Nanobody design against a DUF4406 domain-containing protein

The site on this Sphingobacteriaceae DUF4406 domain-containing protein mixes hydrophobic helix side chains with charged residues and the exposed backbone of a strand. A binder has to cover the nonpolar surface while finding partners for the polar groups it takes out of water.

Target sequence: MNKPKLYISGAITGKPDLNRTKFANATKTFRDLGYIVVNPHEICYDLKEDEWNQCMRRCIIALMDCDTVILLDDWQSSTGATVEYQLAFGIGMEVFNIDLFLKCIQP

Starting nanobody sequence: EVQLVESGGGLVQPGGSLRLSCAASGGTSRNNAMGWFRQAPGKEREFVAAILRRWGITAYADSVKGRFTISADNSKNTAYLQMNSLKPEDTAVYYCAKYDGADGIDWGQGTLVTVSS

Backbone model:
Amino acid sequence: MNKPKLYISGAITGKPDLNRTKFANATKTFRDLGYIVVNPHEICYDLKEDEWNQCMRRCIIALMDCDTVILLDDWQSSTGATVEYQLAFGIGMEVFNIDLFLKCIQP
Amino acid sequence: EVQLVESGGGLVQPGGSLRLSCAASGGTSRNNAMGWFRQAPGKEREFVAAILRRWGITAYADSVKGRFTISADNSKNTAYLQMNSLKPEDTAVYYCAKYDGADGIDWGQGTLVTVSS
Repeated sequence: MNKPKLYISGAITGKPDLNRTKFANATKTFRDLGYIVVNPHEICYDLKEDEWNQCMRRCIIALMDCDTVILLDDWQSSTGATVEYQLAFGIGMEVFNIDLFLKCIQP
Repeated sequence: EVQLVESGGGLVQPGGSLRLSCAASGGTSRNNAMGWFRQAPGKEREFVAAILRRWGITAYADSVKGRFTISADNSKNTAYLQMNSLKPEDTAVYYCAKYDGADGIDWGQGTLVTVSS
């Protein structure tokens, strides 16, 4: 079955533990359902917090290879997630709030 | 602006069938997810079925699995809900839903399905 490749987008800067648990939970949920998932924290695993520009460039490259952006509930408070949303929207990618997407794919 | 027009509701005997249609117009085609919710009197609106039209991926509420089938005709921007083996408990106003990106759900005005002897 063809499934979209998912990119998880949400708030990182200024969140407790950079929201790693929230991203990891979303990633595991979709991987357990058989999706290929890109988690920004996995893309930037070797970068420090002050290397934001380098992380964003890697993430944008990875985003361009995905089919669908999944927005975490706190995405609007994030400059990075806002950039990702605007890019995805501008090039015609599918974009969903996570809760709505889960309703569409639950077995 | 997205407009959703439902049709196909009506009165049917238990065990009968109905096919609901929802035609979407306006908006963009970025989010190709459509679905159905229903609301019985005095109850909250509940999920019935959804389809990711681009991918052909479907989901159903447990209460309708095996009896209802969601499908889509992407050339007509239309989703369908085939409802078989209808029960009195399926009586509700059925609302078409289109999942519009980050902004939530667009709703139709609803079509009444009554399952009664």

All structures and binding changes here come from a computational model of the interface, and none is measured. Numbering is sequential along each chain and follows no antibody scheme.

At the start, the binder's CDR1 loop lies against target F89 and the strand at V95 and F96. CDR2 spans the target's N-terminus and the helix carrying F101, C104 and I105, while CDR3 meets target Y85, F96 and L100. Each trial modifies the incumbent, the best design so far, and is compared with it. Changed positions always belong to the binder.

Trial 1. CDR2 takes L to N at position 52 and W to S at position 55. The predicted effect is negative. Binder L52 rests on target F101, C104 and I105, while binder W55 covers target N2, K3, P4 and D67 and hydrogen-bonds to E94. The variant docks differently: its N52 hydrogen-bonds to the backbone of target M64, and its S55 has no lasting partner. Small polar groups probably cannot replace that packing. The starting design stays the incumbent.

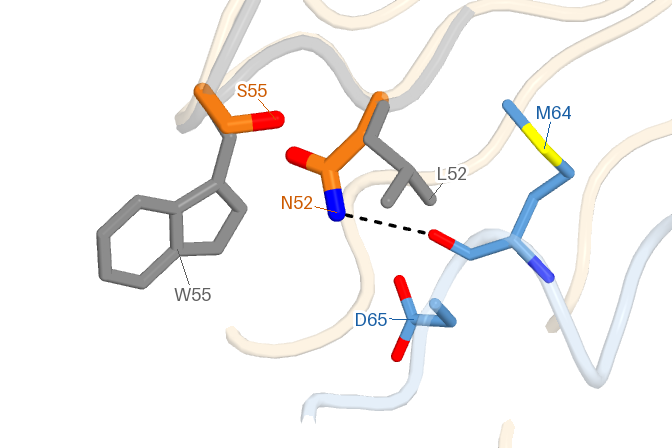
Changes L to N at position 52 and W to S at position 55 near target M64 and D65, with the old binder overlaid on the new pose, old side chains gray, new ones orange and target residues blue. Each close-up shows one of several predicted models, with close polar atoms joined by dashes; some don't hold up in repeat predictions, and the text doesn't count them.

Trial 2. With G to R at position 101 and I to T at position 105, both in CDR3, the nanobody is far less likely to bind, by the model. Binder G101 skims target V95, F96, N97 and L100, and binder I105 leans on that same leucine. The variant cannot be placed reliably. Arginine may crowd the strand, or threonine may weaken a hydrophobic contact.

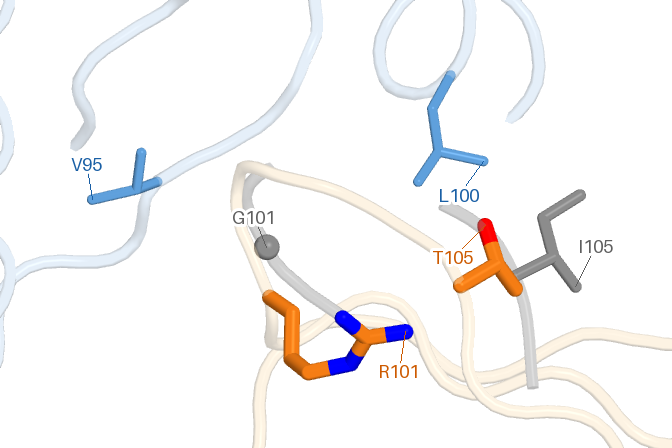
Changes G to R at position 101 and I to T at position 105, with target V95 and L100.

Trial 3. Changing N to F at position 31 in CDR1 and G to I at position 104 in CDR3 is predicted to destabilize the complex greatly. Binder N31 hydrogen-bonds to the backbone of target V95 and touches F96, while binder G104 grazes target L100. No dependable pose emerges. Phenylalanine cannot supply that hydrogen bond, and isoleucine may restrict the loop.

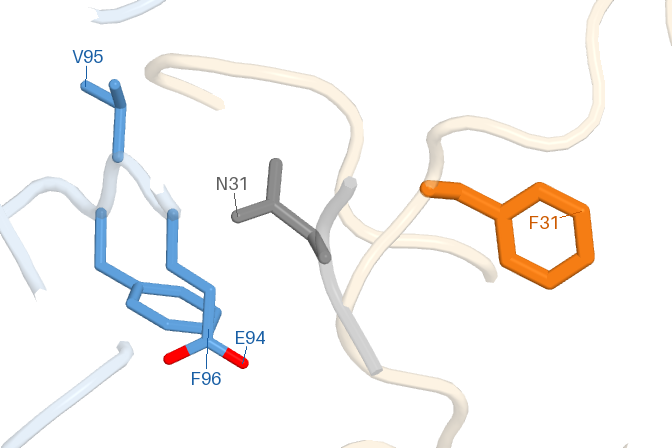
The N to F change at position 31, with target E94, V95 and F96.

Trial 4. For R to G at position 30 and A to M at position 33, both in CDR1, the predicted effect is negative. Binder R30 contacts target F89 and G92 and hydrogen-bonds to the F89 backbone, whereas glycine only brushes target G92 to E94. Methionine extends alanine's contact with target F96 to L100 and C104. Binder Y99 loses target C104 and bonds to the N97 backbone, so methionine may partly be displacing existing packing.

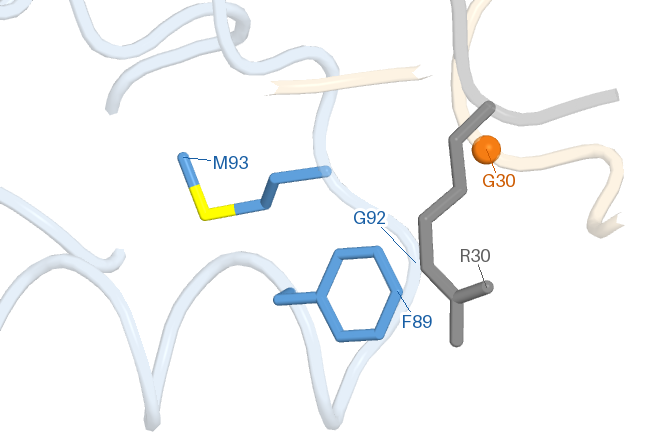
The R to G change at position 30, with target F89, G92 and M93.

Trial 5. A single change, N to D at position 31, leaves the nanobody less likely to bind, by the model. The hydrogen bond to target V95 and the packing on F96 disappear, although binder L52 and R54 pick up target F96 and E94, respectively. Aspartate has asparagine's shape but lacks its donor group, and it brings negative charge near target E94. Either difference could explain the loss.

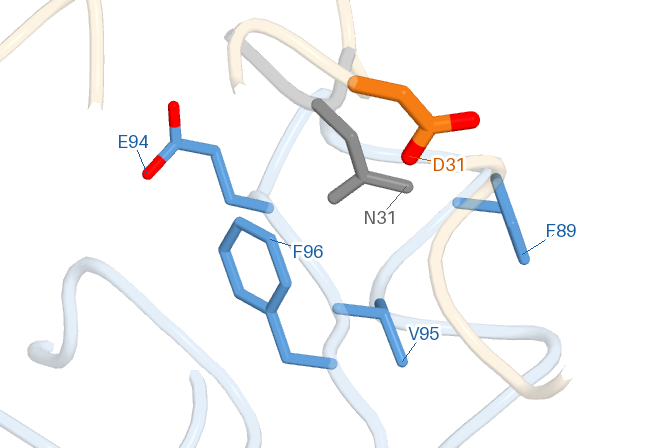
The N to D change at position 31, with target F89, E94, V95 and F96.

Trial 6. CDR3 takes D to R at position 100 and A to P at position 102. The predicted effect is strongly negative. Binder D100 has no consistent target partner, and binder A102 touches target Y85. The variant has no trustworthy pose, so contacts cannot say whether the charge reversal, the stiffer backbone or their combination is responsible.

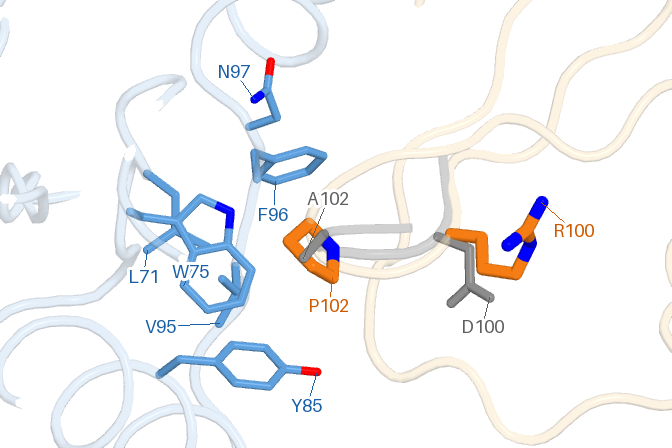
Changes D to R at position 100 and A to P at position 102, with target L71, Y85 and N97.

Trial 7. Together, L to P at position 52 and I to L at position 57 are predicted to destabilize the complex severely. Both original CDR2 residues touch target I105, and binder I57 also reaches target K3. The model finds no convincing placement afterward. Proline could distort the loop and shorten its reach to the helix, though the altered branching at 57 may also matter.

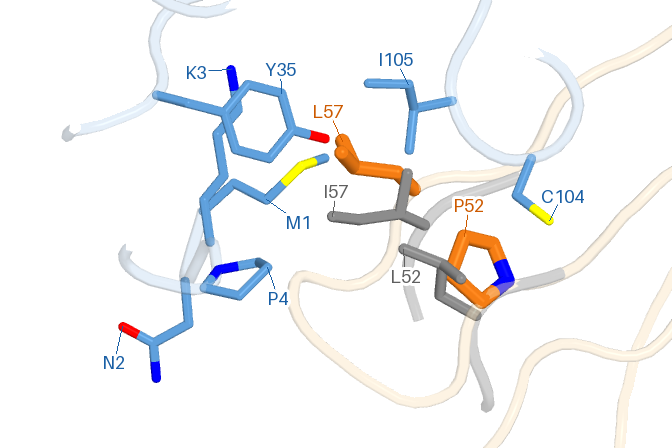
Changes L to P at position 52 and I to L at position 57, overlaid on the earlier pose near target K3, Y35, C104 and I105.

Trial 8. The CDR3 variant with Y to K at position 99 and G to S at position 104 is much less likely to bind, by the model. Binder Y99 lies across target F96, L100 and C104, while the variant's position is unresolved. Lysine is plausibly a poor substitute for an aromatic ring on this nonpolar patch, but serine's share is unknown.

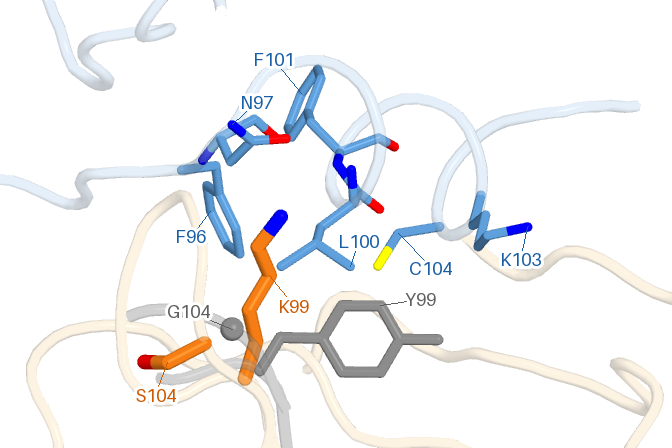
Changes Y to K at position 99 and G to S at position 104, overlaid on the earlier pose near target F96, L100 and C104.

Trial 9. The changes are R to D at position 30 and G to E at position 101, and the predicted effect is sharply negative. The original residues sit by target F89 and V95, respectively, and no reliable pose survives their replacement. Two new carboxylates may be costly to bury, especially around a strand that carries target E94.

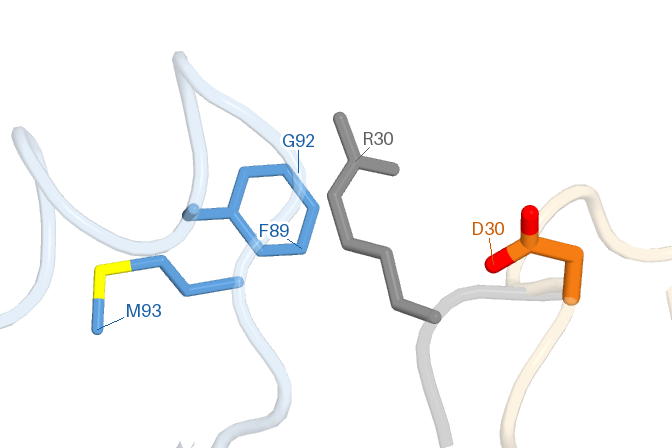
The R to D change at position 30, overlaid on the earlier pose near target F89, G92 and M93.

Trial 10. On its own, W to Y at position 55 is predicted to destabilize the complex greatly. Tryptophan's packing on the target's N-terminal residues and its bond to target E94 give way to an uncertain pose. Aromatic character alone seems insufficient here. The larger indole, or the placement of its NH group, probably matters.

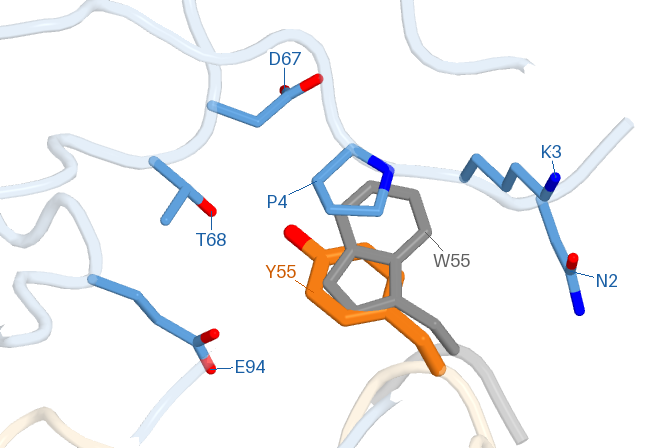
The W to Y change at position 55, with target N2, K3, P4, D67 and E94.

Trial 11. When W to Y at position 55 comes with T to I at position 58, the nanobody is again far less likely to bind, by the model. Binder T58, in CDR2, only grazes target C104. Making it more hydrophobic yields no credible pose, and the missing tryptophan is probably explanation enough.

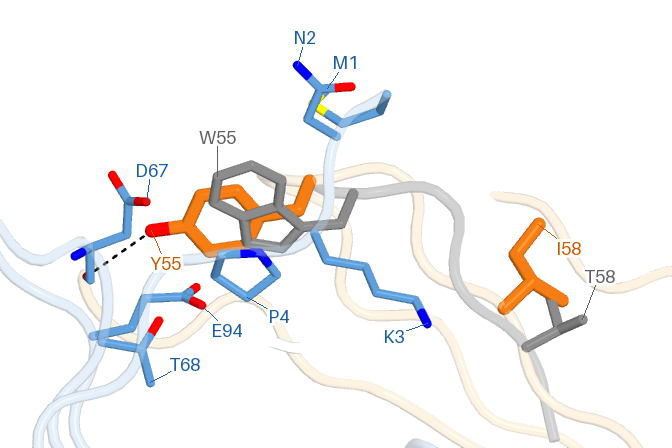
Changes W to Y at position 55 and T to I at position 58, with target K3, P4, D67 and E94.

Trial 12. CDR1 takes N to R at position 32, and CDR3 takes A to P at position 102. The predicted effect is positive. Position 32 goes from a glancing contact with target E94 to a hydrogen bond through its own backbone. Proline keeps target Y85, adds L71 and forms a backbone-to-backbone hydrogen bond with N97. Binder N31 and R54 gain contact with target E94, binder D103 bonds to target Q76, and binder R30 loses its bond to target F89. Proline may hold the loop in a shape that suits the strand, which casts suspicion on the arginine in trial 6, but neither change is isolated. Both pass into the new incumbent.

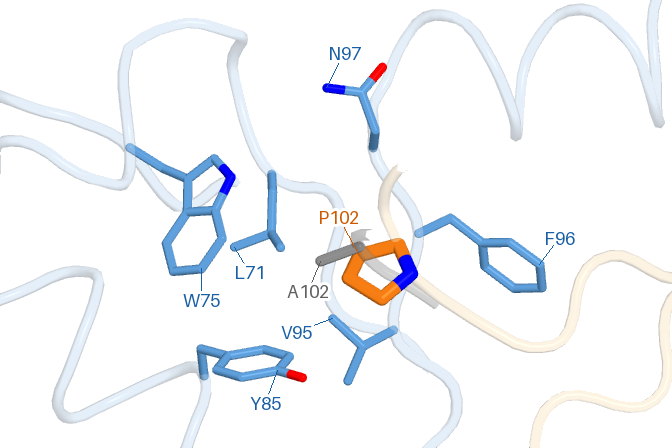
The A to P change at position 102, with target L71, Y85 and N97.

Trial 13. Introducing R to F at position 30 and R to W at position 54 is predicted to destabilize the complex severely. These CDR1 and CDR2 arginines rest on target G92 and E94, respectively, and the variant finds no settled placement. Rigid rings may fit poorly here, and a favorable charge beside target E94 may be lost.

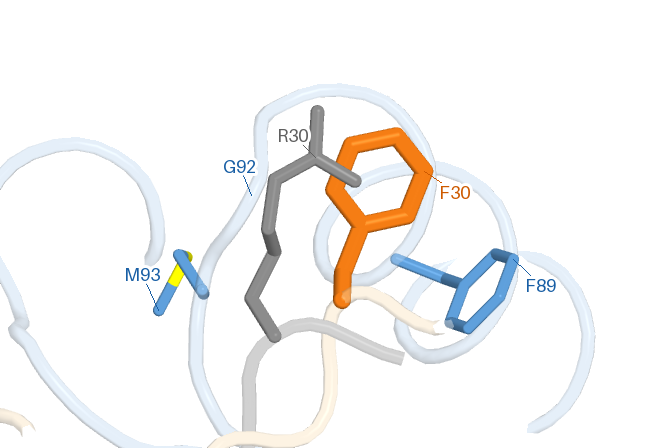
The R to F change at position 30, with target F89, G92 and M93.

Trial 14. With S to G at position 29 and N to L at position 31, the predicted effect is negative. Binder position 29 loses target F89, and position 31 loses target E94, F96 and the V95 hydrogen bond. Binder R32 moves its bond from target E94 to G92, while binder R30 returns to target F89. CDR1 appears to slip, plausibly because leucine's side chain cannot hydrogen-bond to the strand.

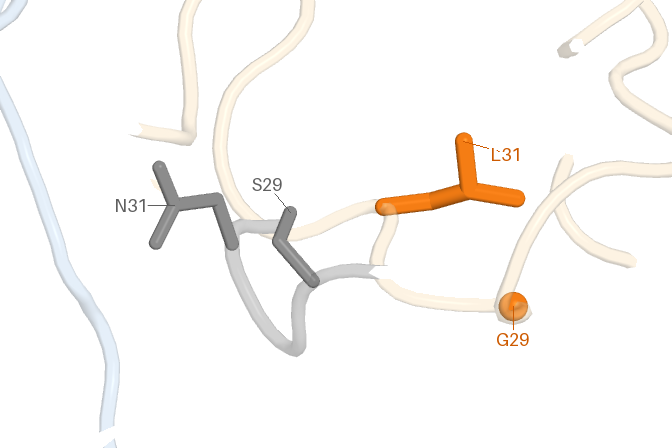
Changes S to G at position 29 and N to L at position 31, with the old binder overlaid on the new pose and no target residue near enough to draw.

Trial 15. Pairing N to K at position 31 with G to A at position 101 makes the nanobody far less likely to bind, by the model. In the incumbent, N31 bonds to the target strand and G101 skims target V95 and L100. The variant's docking is uncertain. Lysine can donate hydrogen bonds but may be too long to reproduce asparagine's geometry.

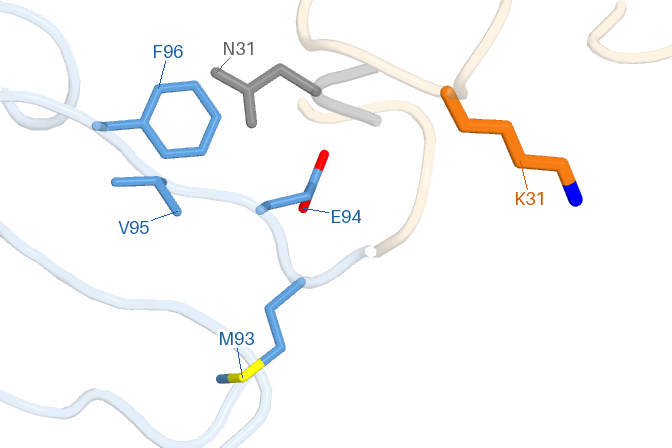
The N to K change at position 31, overlaid on the earlier pose near target M93, E94, V95 and F96.

Trial 16. Pairing R to S at position 30 with G to A at position 101 is predicted to stabilize the complex. Serine keeps the contact with target G92, and alanine only brushes target L100. Binder D103 trades its bond to target Q76 for contact with N97, and binder P102 loses target L71. These shifts do not clearly explain the gain, though alanine's acceptance points to lysine as the trouble in trial 15. Both changes join the incumbent.

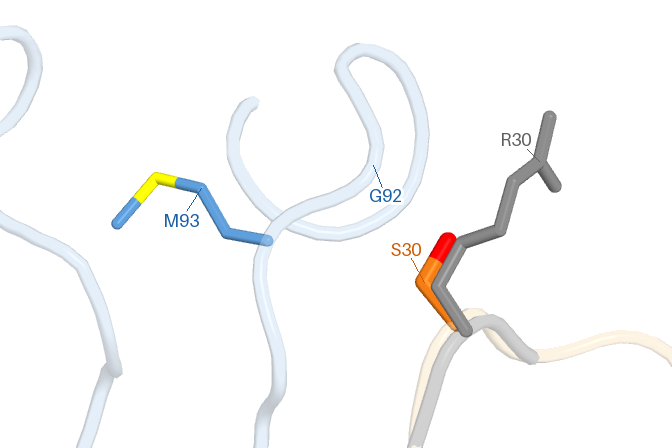
The R to S change at position 30, with target G92 and M93.

Trial 17. After R to M at position 53 in CDR2, the nanobody is more likely to bind, by the model. Neither side chain holds a lasting target contact, so the benefit is presumably indirect. Binder I57 shifts from target M1 to I105, and binder P102 regains target L71. Meanwhile binder R54 loses a bond to target G92, and binder D103 leaves target N97. Methionine is carried into the incumbent.

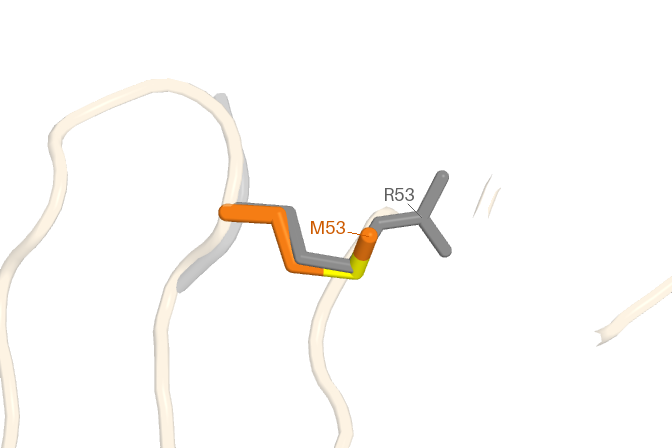
The R to M change at position 53, with no target residue near enough to draw.

Trial 18. For L to Y at position 52 and I to L at position 105, the predicted effect is strongly negative. Tyrosine keeps target F101, adds contact with E94 and F96, and hydrogen-bonds to T68 and E94, but gives up target C104 and I105. Binder I57 loses target K3, while binder position 105 still meets target L100. The new polar bonds apparently fail to repay the lost helix packing, although the change at 105 may contribute. The incumbent stands.

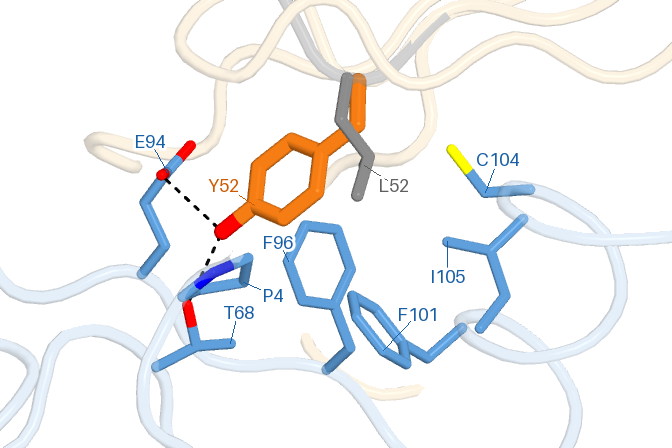
The L to Y change at position 52, with target T68, E94, F96, F101, C104 and I105.

The best design overall comes from trial 17. It carries R to S at position 30, N to R at position 32, R to M at position 53, G to A at position 101 and A to P at position 102. Its interface is confidently predicted, and by the model it is far more likely to bind than the starting nanobody.

Final sequence: EVQLVESGGGLVQPGGSLRLSCAASGGTSSNRAMGWFRQAPGKEREFVAAILMRWGITAYADSVKGRFTISADNSKNTAYLQMNSLKPEDTAVYYCAKYDAPDGIDWGQGTLVTVSS

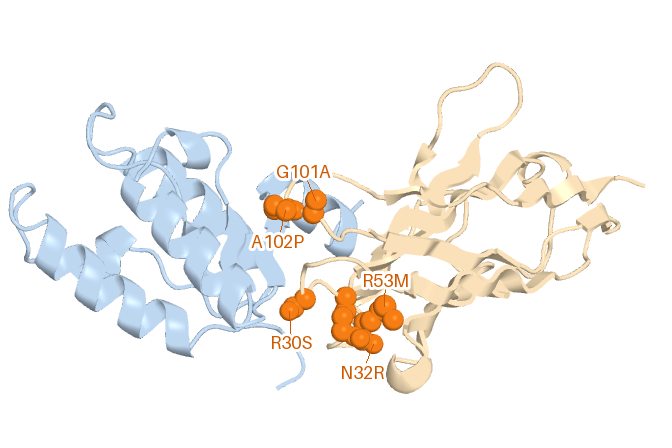
The whole final complex, with the target pale blue, the binder pale orange and side chains that differ from the start as orange spheres.

The predictions favor a binder that hydrogen-bonds along the target strand from E94 to N97 and covers the neighboring helix with nonpolar side chains. At the strand, they favor asparagine at binder position 31, whose short amide reaches the target V95 backbone, together with the pair R32 and P102, which bond through their own backbones. Against the helix, they favor keeping binder L52, I57, Y99 and I105, although these are only tested in paired changes. At the target's N-terminus, binder position 55 calls for tryptophan, and even tyrosine falls far short. Small residues at binder positions 30 and 101, serine and alanine together, are preferred, as is methionine at 53, for reasons the contacts leave open.

The predictions disfavor aspartate at binder position 31, and every other replacement tried there also appears in a poorer design. With the caution that paired changes require, they argue against long charged residues at 101, acidic or aromatic residues at 30, tryptophan at 54, lysine at 99, arginine at 100, and trading leucine's hydrophobic fit at 52 for extra hydrogen bonds.